Side-chain changes in a minibinder against ribosomal protein uS2m

The target, small ribosomal subunit protein uS2m: MLPRYLRNSIKNSGLYLRNNSTVAQTVPQKEPENTQESVPKRSNPLEHPDYFHVHNLFTVKDLFDARVHFGHKEGSLNEYMTPYLYGSRLGHLIFDLDITADHLRKALNFAAHIAYRGGIICFFNRNALNAHLVERTAQECGEYAHTRFWRGGIFTNANHQFGAITRLPDLCIFLNTQNNILSQHTAVRDSAKMLIPTIGIVDSNCNPNLVTYPVPGNDDTPCAIELYCKLFKAAILRGKEERMKLLQES

The starting design, a 94-residue minibinder: SFSFFFFFFFLFSSLSSSSGKKSAEELYERLAKRLLKMLREFDVDEEVMERVERRLEEGNLEEAAEIGYNYLKEKYGDNFDLGKFQYYFFKGFR

The predicted pose of the binder on its target:
Amino acid sequence: MLPRYLRNSIKNSGLYLRNNSTVAQTVPQKEPENTQESVPKRSNPLEHPDYFHVHNLFTVKDLFDARVHFGHKEGSLNEYMTPYLYGSRLGHLIFDLDITADHLRKALNFAAHIAYRGGIICFFNRNALNAHLVERTAQECGEYAHTRFWRGGIFTNANHQFGAITRLPDLCIFLNTQNNILSQHTAVRDSAKMLIPTIGIVDSNCNPNLVTYPVPGNDDTPCAIELYCKLFKAAILRGKEERMKLLQES
Amino acid sequence: SFSFFFFFFFLFSSLSSSSGKKSAEELYERLAKRLLKMLREFDVDEEVMERVERRLEEGNLEEAAEIGYNYLKEKYGDNFDLGKFQYYFFKGFR
Repeated sequence: MLPRYLRNSIKNSGLYLRNNSTVAQTVPQKEPENTQESVPKRSNPLEHPDYFHVHNLFTVKDLFDARVHFGHKEGSLNEYMTPYLYGSRLGHLIFDLDITADHLRKALNFAAHIAYRGGIICFFNRNALNAHLVERTAQECGEYAHTRFWRGGIFTNANHQFGAITRLPDLCIFLNTQNNILSQHTAVRDSAKMLIPTIGIVDSNCNPNLVTYPVPGNDDTPCAIELYCKLFKAAILRGKEERMKLLQES
Repeated sequence: SFSFFFFFFFLFSSLSSSSGKKSAEELYERLAKRLLKMLREFDVDEEVMERVERRLEEGNLEEAAEIGYNYLKEKYGDNFDLGKFQYYFFKGFR
């Protein structure tokens, strides 16, 4: 519980949320409150098989050309990734891109759905080489990114630290699920504890079990990361476009 | 099913820091109320709602949630999945 003098200082400053908190890297202090979080009586997106038109955002050839099918060495295989693999070539694991495409389409549909509902989406990335790309992607689709070092407990303590003024994300998208020391990104576990749905690119050495929408694929190659960012940006923008139509009809 | 068992197992493990039965009963009541509200927002048939309520009165939140999920999955087919169920259920719960 925050001390009284700190709570009063927070109220008086007005812009204290500009401190680089992990869930609000570039988030304004107040969020737009122009949407209802409840489900409408008729859920039009759920009545159509591809309401947001995300199925054709990519082809299996696009995944192949971006090197999405390249995994890590055979010796680094996480046993839970076995069902997603086609096999191995020259000592490296190869993903079955038909399976990856199916999972990616489900993930893109979910991202579009959350954007349609006015949800907060946060991209996560620990590879410093991709930090600028990920931040730009989030900015271009009007969402948030966390590319800095993750401090444990930020999700679980958000309400206790600053009262109810910090809003948790409704979806976390992990462009990689391991940090530089080959351990799981702590925000994956923290998201699961808060029951926030997650999308994650899971490479052959990653554990998919805590990720709500695992996307089996290469999380190292720059062209693969660029493709994932492009696709999730497109899906989010399509969800927002449909949300603007919904708001005009009400 | 095992997926719903793990889902609620992690839920109770994550949220339960209470030292007593009273906190667990309060958490159960909050979860039950949230489930009913969510299903009513989806316009679930009253016959199904009665079956859900019956399971909740019996103290079986997992089976109650499974009844609701199976109804929505049958209604919406592949457009509805456990991730969307998780989103709608917990968005209003926190």

The binder initially rested mainly through helix 5 and the preceding loop on a site combining the target's nonpolar Leu46, Phe110, Ile114, Leu195 and Pro197 with its polar Asn109, His113, Arg117, Asp170 and Tyr213. All structures were computer models, and the effects on binding were predicted from them rather than measured. Each step mutated the working design, the best binder so far, and was compared with it.

With p.Leu11His/p.Glu41Phe/p.Tyr87Leu, the modelled interface deteriorated sharply. Binder Leu11 had touched target Leu195, and binder Tyr87 had lain against target Phe110, Ile114, Arg117 and Asp170. Neither replacement held a steady contact. The binder adopted a different pose, with its new Phe41 against target Ile114 and Arg117, which apparently could not make up for the losses.

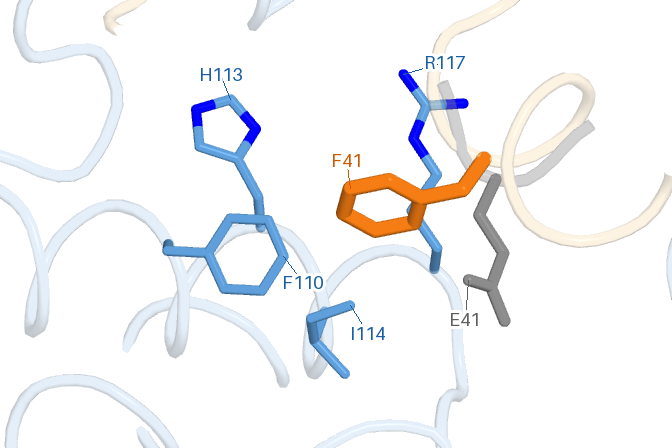
The p.Glu41Phe site near target Ile114 and Arg117, with the old binder laid onto the new pose, the old side chain gray, the new one orange and target residues blue. Here and below, any dashes link polar atoms that lie close in one sampled model; the text follows the consensus of the predictions, so the two can differ.

The next step, p.Tyr76Phe/p.Asn79Ser, left the modelled interface about as good as before. Despite a shift in pose, binder Phe76 still met target Leu46 and Glu47, suggesting that the tyrosine hydroxyl was dispensable. Binder Ser79 kept the hydrogen bond to the backbone of target Leu46 but lost that to His48. The starting sequence remained the working design.

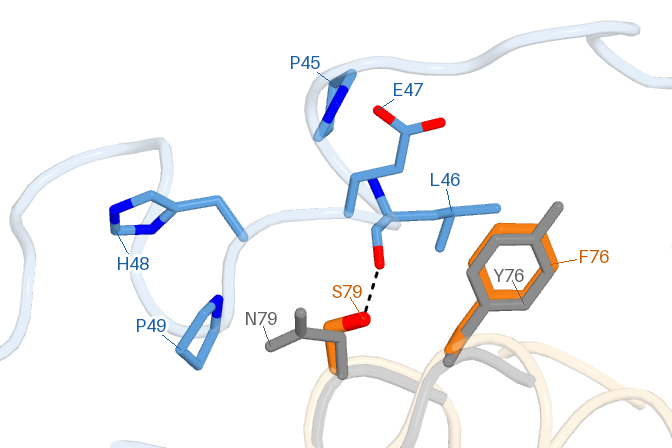
The p.Tyr76Phe/p.Asn79Ser sites beside target Leu46, Glu47 and His48.

After p.Gly83Trp/p.Lys84Thr, the modelled interface deteriorated severely, and the binder could not be placed reliably. Its Gly83 had grazed target Phe110, Pro197, Thr212 and Tyr213, while its Lys84 had reached target Leu46, Phe110, His113 and Asn109. Tryptophan may have been too bulky, or threonine too short and too poor a helix former.

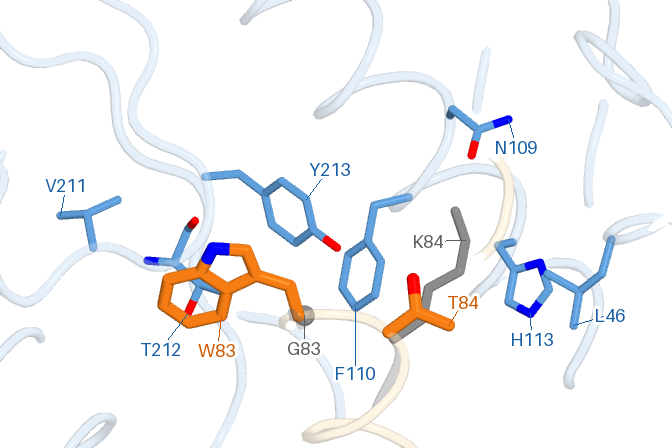
The p.Gly83Trp/p.Lys84Thr variant laid onto the earlier pose, near target Phe110, His113 and Tyr213.

The modelled interface also deteriorated with p.Phe42Glu/p.Asp43Tyr. Binder Phe42 had covered target Val39 and Leu46, a nonpolar surface ill suited to a carboxylate, and neither new residue found a lasting partner. The pose shifted, and the salt bridge from binder Lys91 to target Asp170 broke.

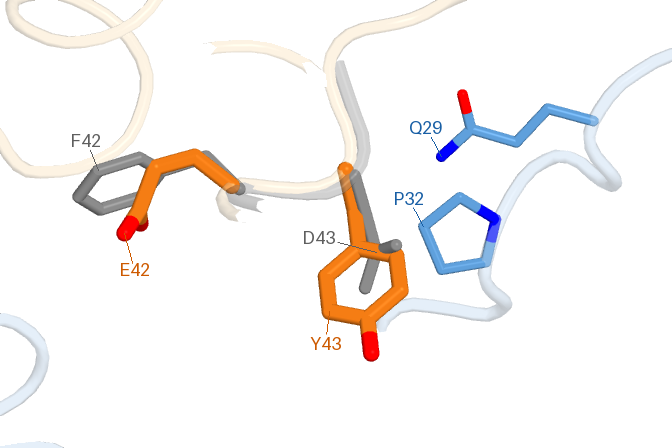
The p.Phe42Glu/p.Asp43Tyr sites with target Gln29 and Pro32.

For p.Tyr76Lys/p.Tyr87Gln/p.Tyr88Glu, the deterioration of the modelled interface was large, leaving no dependable pose. The three binder tyrosines had together covered target Leu46, Phe110, His113 and Ile114. Flexible polar side chains probably could not replace these broad rings, though their individual shares were unresolved.

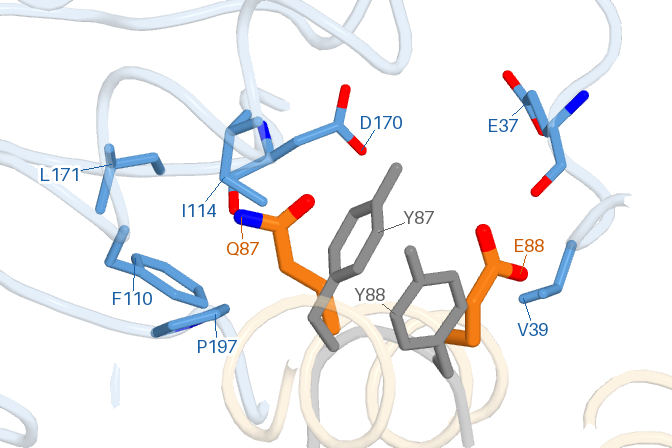
The p.Tyr87Gln/p.Tyr88Glu sites laid onto the earlier pose, near target Val39, Phe110, Ile114 and Asp170.

The combination p.Glu62Val/p.Lys84Met/p.Phe90Met improved the modelled interface and became the working design. Binder Met84 filled lysine's place against target Leu46, Phe110 and His113, plausibly sparing the cost of burying a charge. It made no hydrogen bond to target Asn109, but binder Asn79 supplied one. Binder Met90 stayed on target Leu195, joined by binder Phe7 as the pose shifted, and position 62 had no regular contact before or after. No single mutation could be credited.

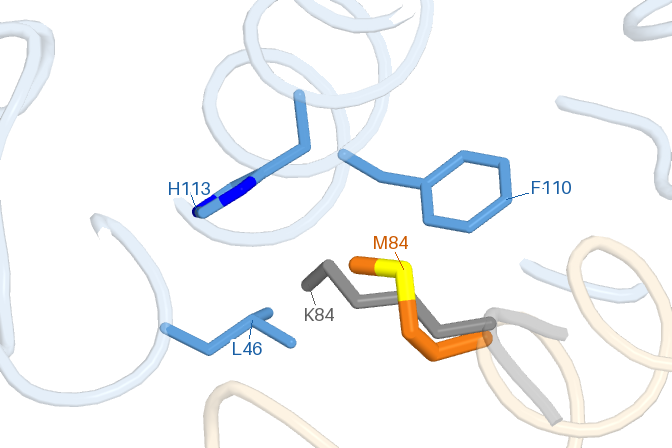
The p.Lys84Met site among target Leu46, Phe110 and His113.

With p.Ser14Leu/p.Glu53Leu, the modelled interface improved, and both mutations were carried into the working design. Binder Leu14 reached target Met194, where serine had made no steady contact. At binder position 53, glutamate had touched target Ile10, whereas leucine lay against target Lys11 and Tyr16. Both leucines offered nonpolar surface, suited to a methionine, an aromatic ring or the hydrocarbon stem of a lysine. The pose also shifted, bringing binder Glu25 and Glu29 onto target Leu6, so the gain may have had several sources.

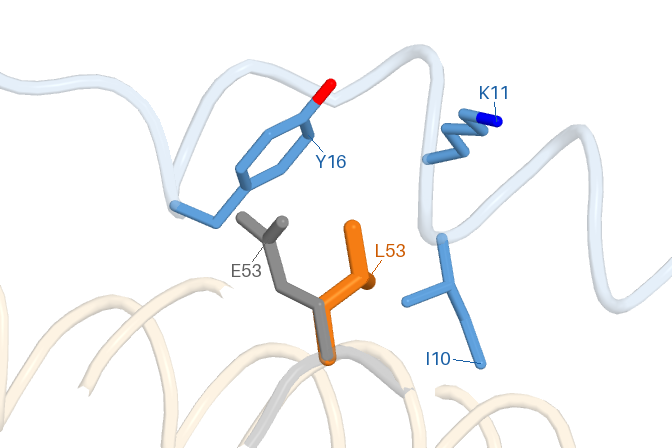
The p.Glu53Leu site beside target Ile10, Lys11 and Tyr16.

Introducing p.Glu25Tyr/p.Tyr76Gln made the modelled interface deteriorate. Binder Tyr25 added target Leu2 and Pro3 to the existing Leu6 contact, but binder Gln76 only brushed target Asn44 and Leu46, and binder Leu14 left target Met194. Since phenylalanine had been tolerated at 76, losing the ring was a plausible cause.

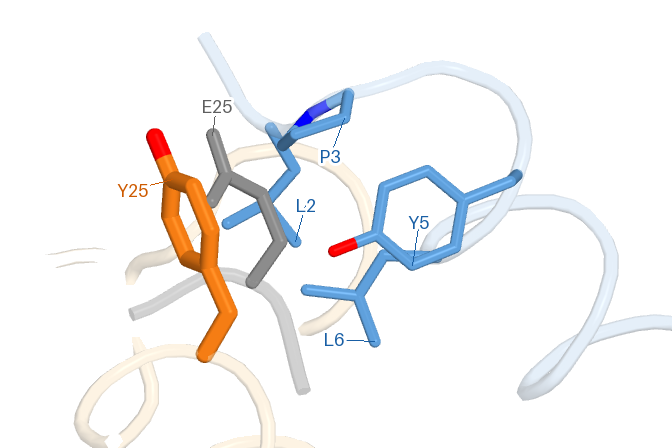
The p.Glu25Tyr site with target Leu2, Pro3, Tyr5 and Leu6.

Under p.Leu53Met/p.Gly83Val, the modelled interface deteriorated markedly. Binder Met53 kept target Lys11 and Tyr16 and added Ile10. Binder Val83 pressed on target Phe110, Thr212 and Tyr213, while nearby binder Asp81 lost its packing against target Lys106 and Tyr213. Together with the tryptophan variant, this suggested little room for a side chain at 83, although neither substitution was tested alone.

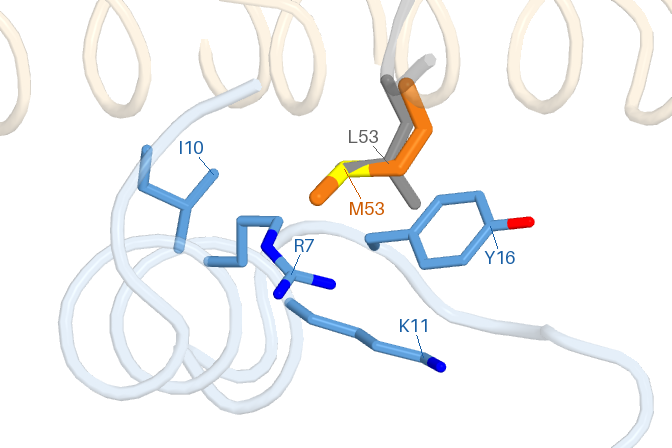
The p.Leu53Met site near target Arg7, Ile10, Lys11 and Tyr16.

The pair p.Phe12Tyr/p.Leu61Ile made no appreciable difference to the modelled interface and was not kept. Both mutations were conservative, and neither binder position consistently touched the target before or after.

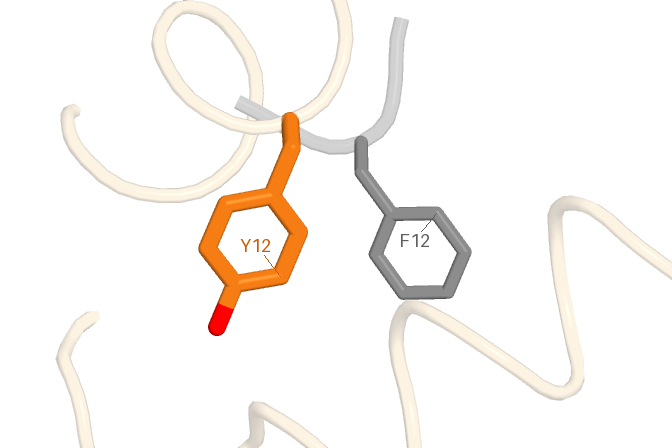
The p.Phe12Tyr site, with no target residue close enough to be drawn.

The modelled interface deteriorated following p.Leu36Ile/p.Met90Lys. Binder Leu36 had touched target Leu15 and Tyr16, but isoleucine, which branches nearer the backbone, retained only Leu15. Binder Lys90 still lay on target Leu195, yet brought a charge to a nonpolar spot previously served by phenylalanine and methionine. Either change could have contributed, as could the shift in pose.

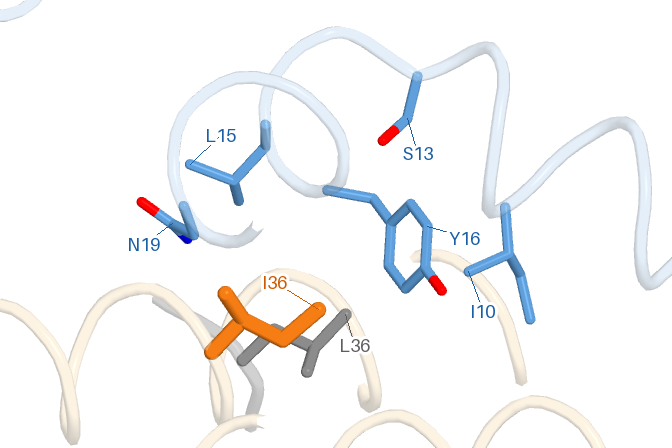
The p.Leu36Ile site near target Ile10, Leu15 and Tyr16.

With p.Ala24Glu/p.Leu27Ile/p.Leu61Ile, the modelled interface held level, and the working design stood. Binder Glu24 gained target Tyr5, binder Ile61 skimmed target Leu6, and position 27 stayed out of contact. In the shifted pose, binder Glu50 paired with target Arg18 while binder Ala32 left target Ile10, so gains and losses may have cancelled.

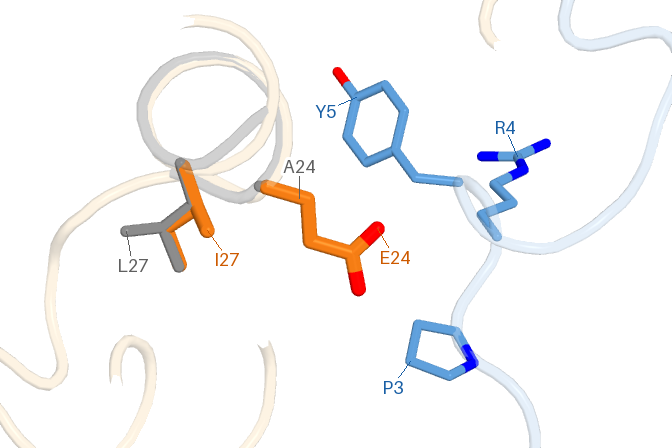
The p.Ala24Glu/p.Leu27Ile sites with target Pro3, Arg4 and Tyr5.

The step p.Phe10Lys/p.Phe12Tyr/p.Arg40Glu left the modelled interface essentially unchanged and was not adopted. Binder Lys10 met target Leu195 more fully than phenylalanine had, and position 12 again had no partner. Binder Arg40 had hydrogen-bonded to the backbone of target Leu15 and Leu17, which glutamate hardly reached. Those bonds were perhaps dispensable, or offset by a new salt bridge between binder Glu57 and target Arg7.

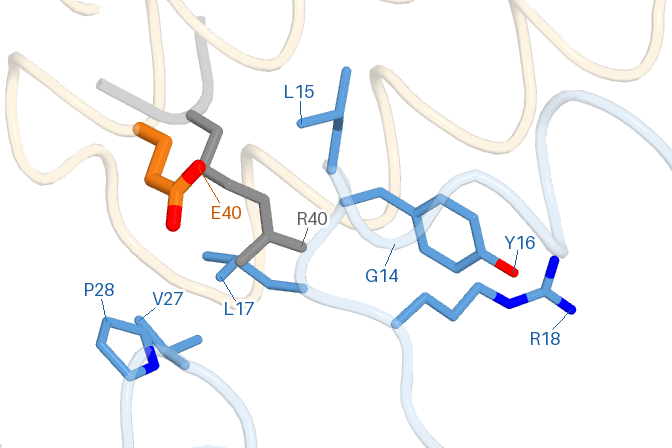
The p.Arg40Glu site beside target Leu15, Leu17 and Arg18.

On making p.Phe7Ile/p.Asp81Met, the modelled interface deteriorated steeply. Binder Asp81 had formed a salt bridge with target Lys106 and a hydrogen bond with target Tyr213. Methionine's uncharged side chain replaced neither. Binder Ile7 lost phenylalanine's contact with target Leu195, and as the pose moved, binder Leu11 and Leu14 left target Leu195 and Met194. The damage thus spanned two patches and could not be assigned to one mutation.

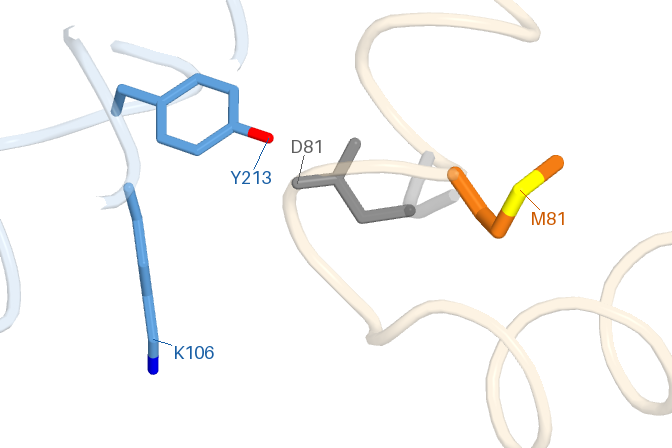
The p.Asp81Met site with target Lys106 and Tyr213.

With p.Glu46Asp/p.Tyr88Phe, the modelled interface stayed much the same, and the mutations were set aside. Binder Asp46 added a salt bridge to its contact with target Arg18. Binder Phe88 rested on target Leu46 and Arg117 as tyrosine had, suggesting that the ring sufficed. Binder Asp81 lost its salt bridge to target Lys106, so that pairing alone seemed not to be essential.

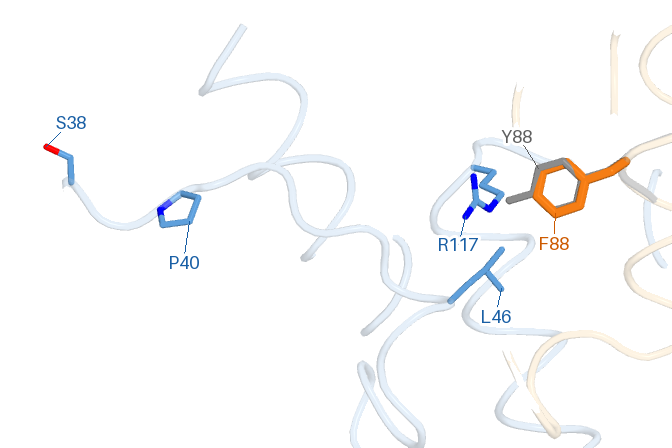
The p.Tyr88Phe site near target Leu46 and Arg117.

The best design overall carried p.Ser14Leu/p.Glu53Leu/p.Glu62Val/p.Lys84Met/p.Phe90Met. Its interface was confidently modelled and improved on that of the start.

Its sequence: SFSFFFFFFFLFSLLSSSSGKKSAEELYERLAKRLLKMLREFDVDEEVMERVLRRLEEGNLVEAAEIGYNYLKEKYGDNFDLGMFQYYFMKGFR

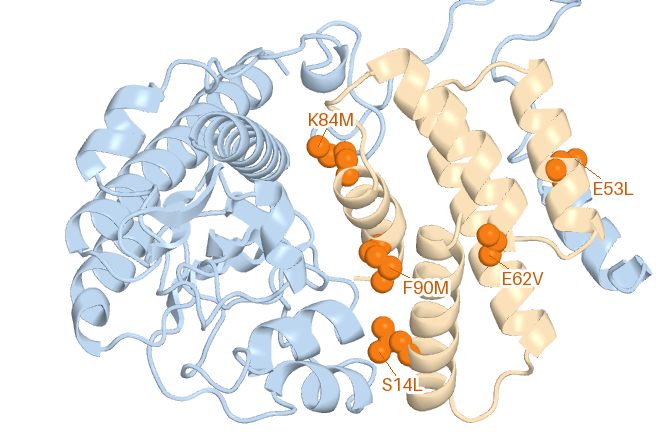
The final complex, with the target pale blue, the binder pale orange and side chains that differ from the start as orange spheres.

The predictions favored nonpolar coverage of three target patches, though every inference rested on grouped mutations. Around target Leu46, Phe110, His113, Ile114 and Arg117, they favored aromatic rings at binder positions 42, 76, 87 and 88 and methionine at 84, with the hydroxyls at 76 and 88 optional. Target Met194 and Leu195 were best met by binder Phe7, Leu11, Leu14 and Met90, and target Lys11, Leu15 and Tyr16 by binder Leu36 and Leu53. Between the first two patches, the models favored glycine at binder position 83 and hydrogen-bonding side chains nearby: aspartate at 81 facing target Tyr213, and asparagine or serine at 79 facing the backbone of target Leu46. They argued against adding bulk at 83, replacing the contacting rings with polar or smaller side chains, and placing a charge at 42 or 90. Extra peripheral contacts and salt bridges came with no clear predicted gain.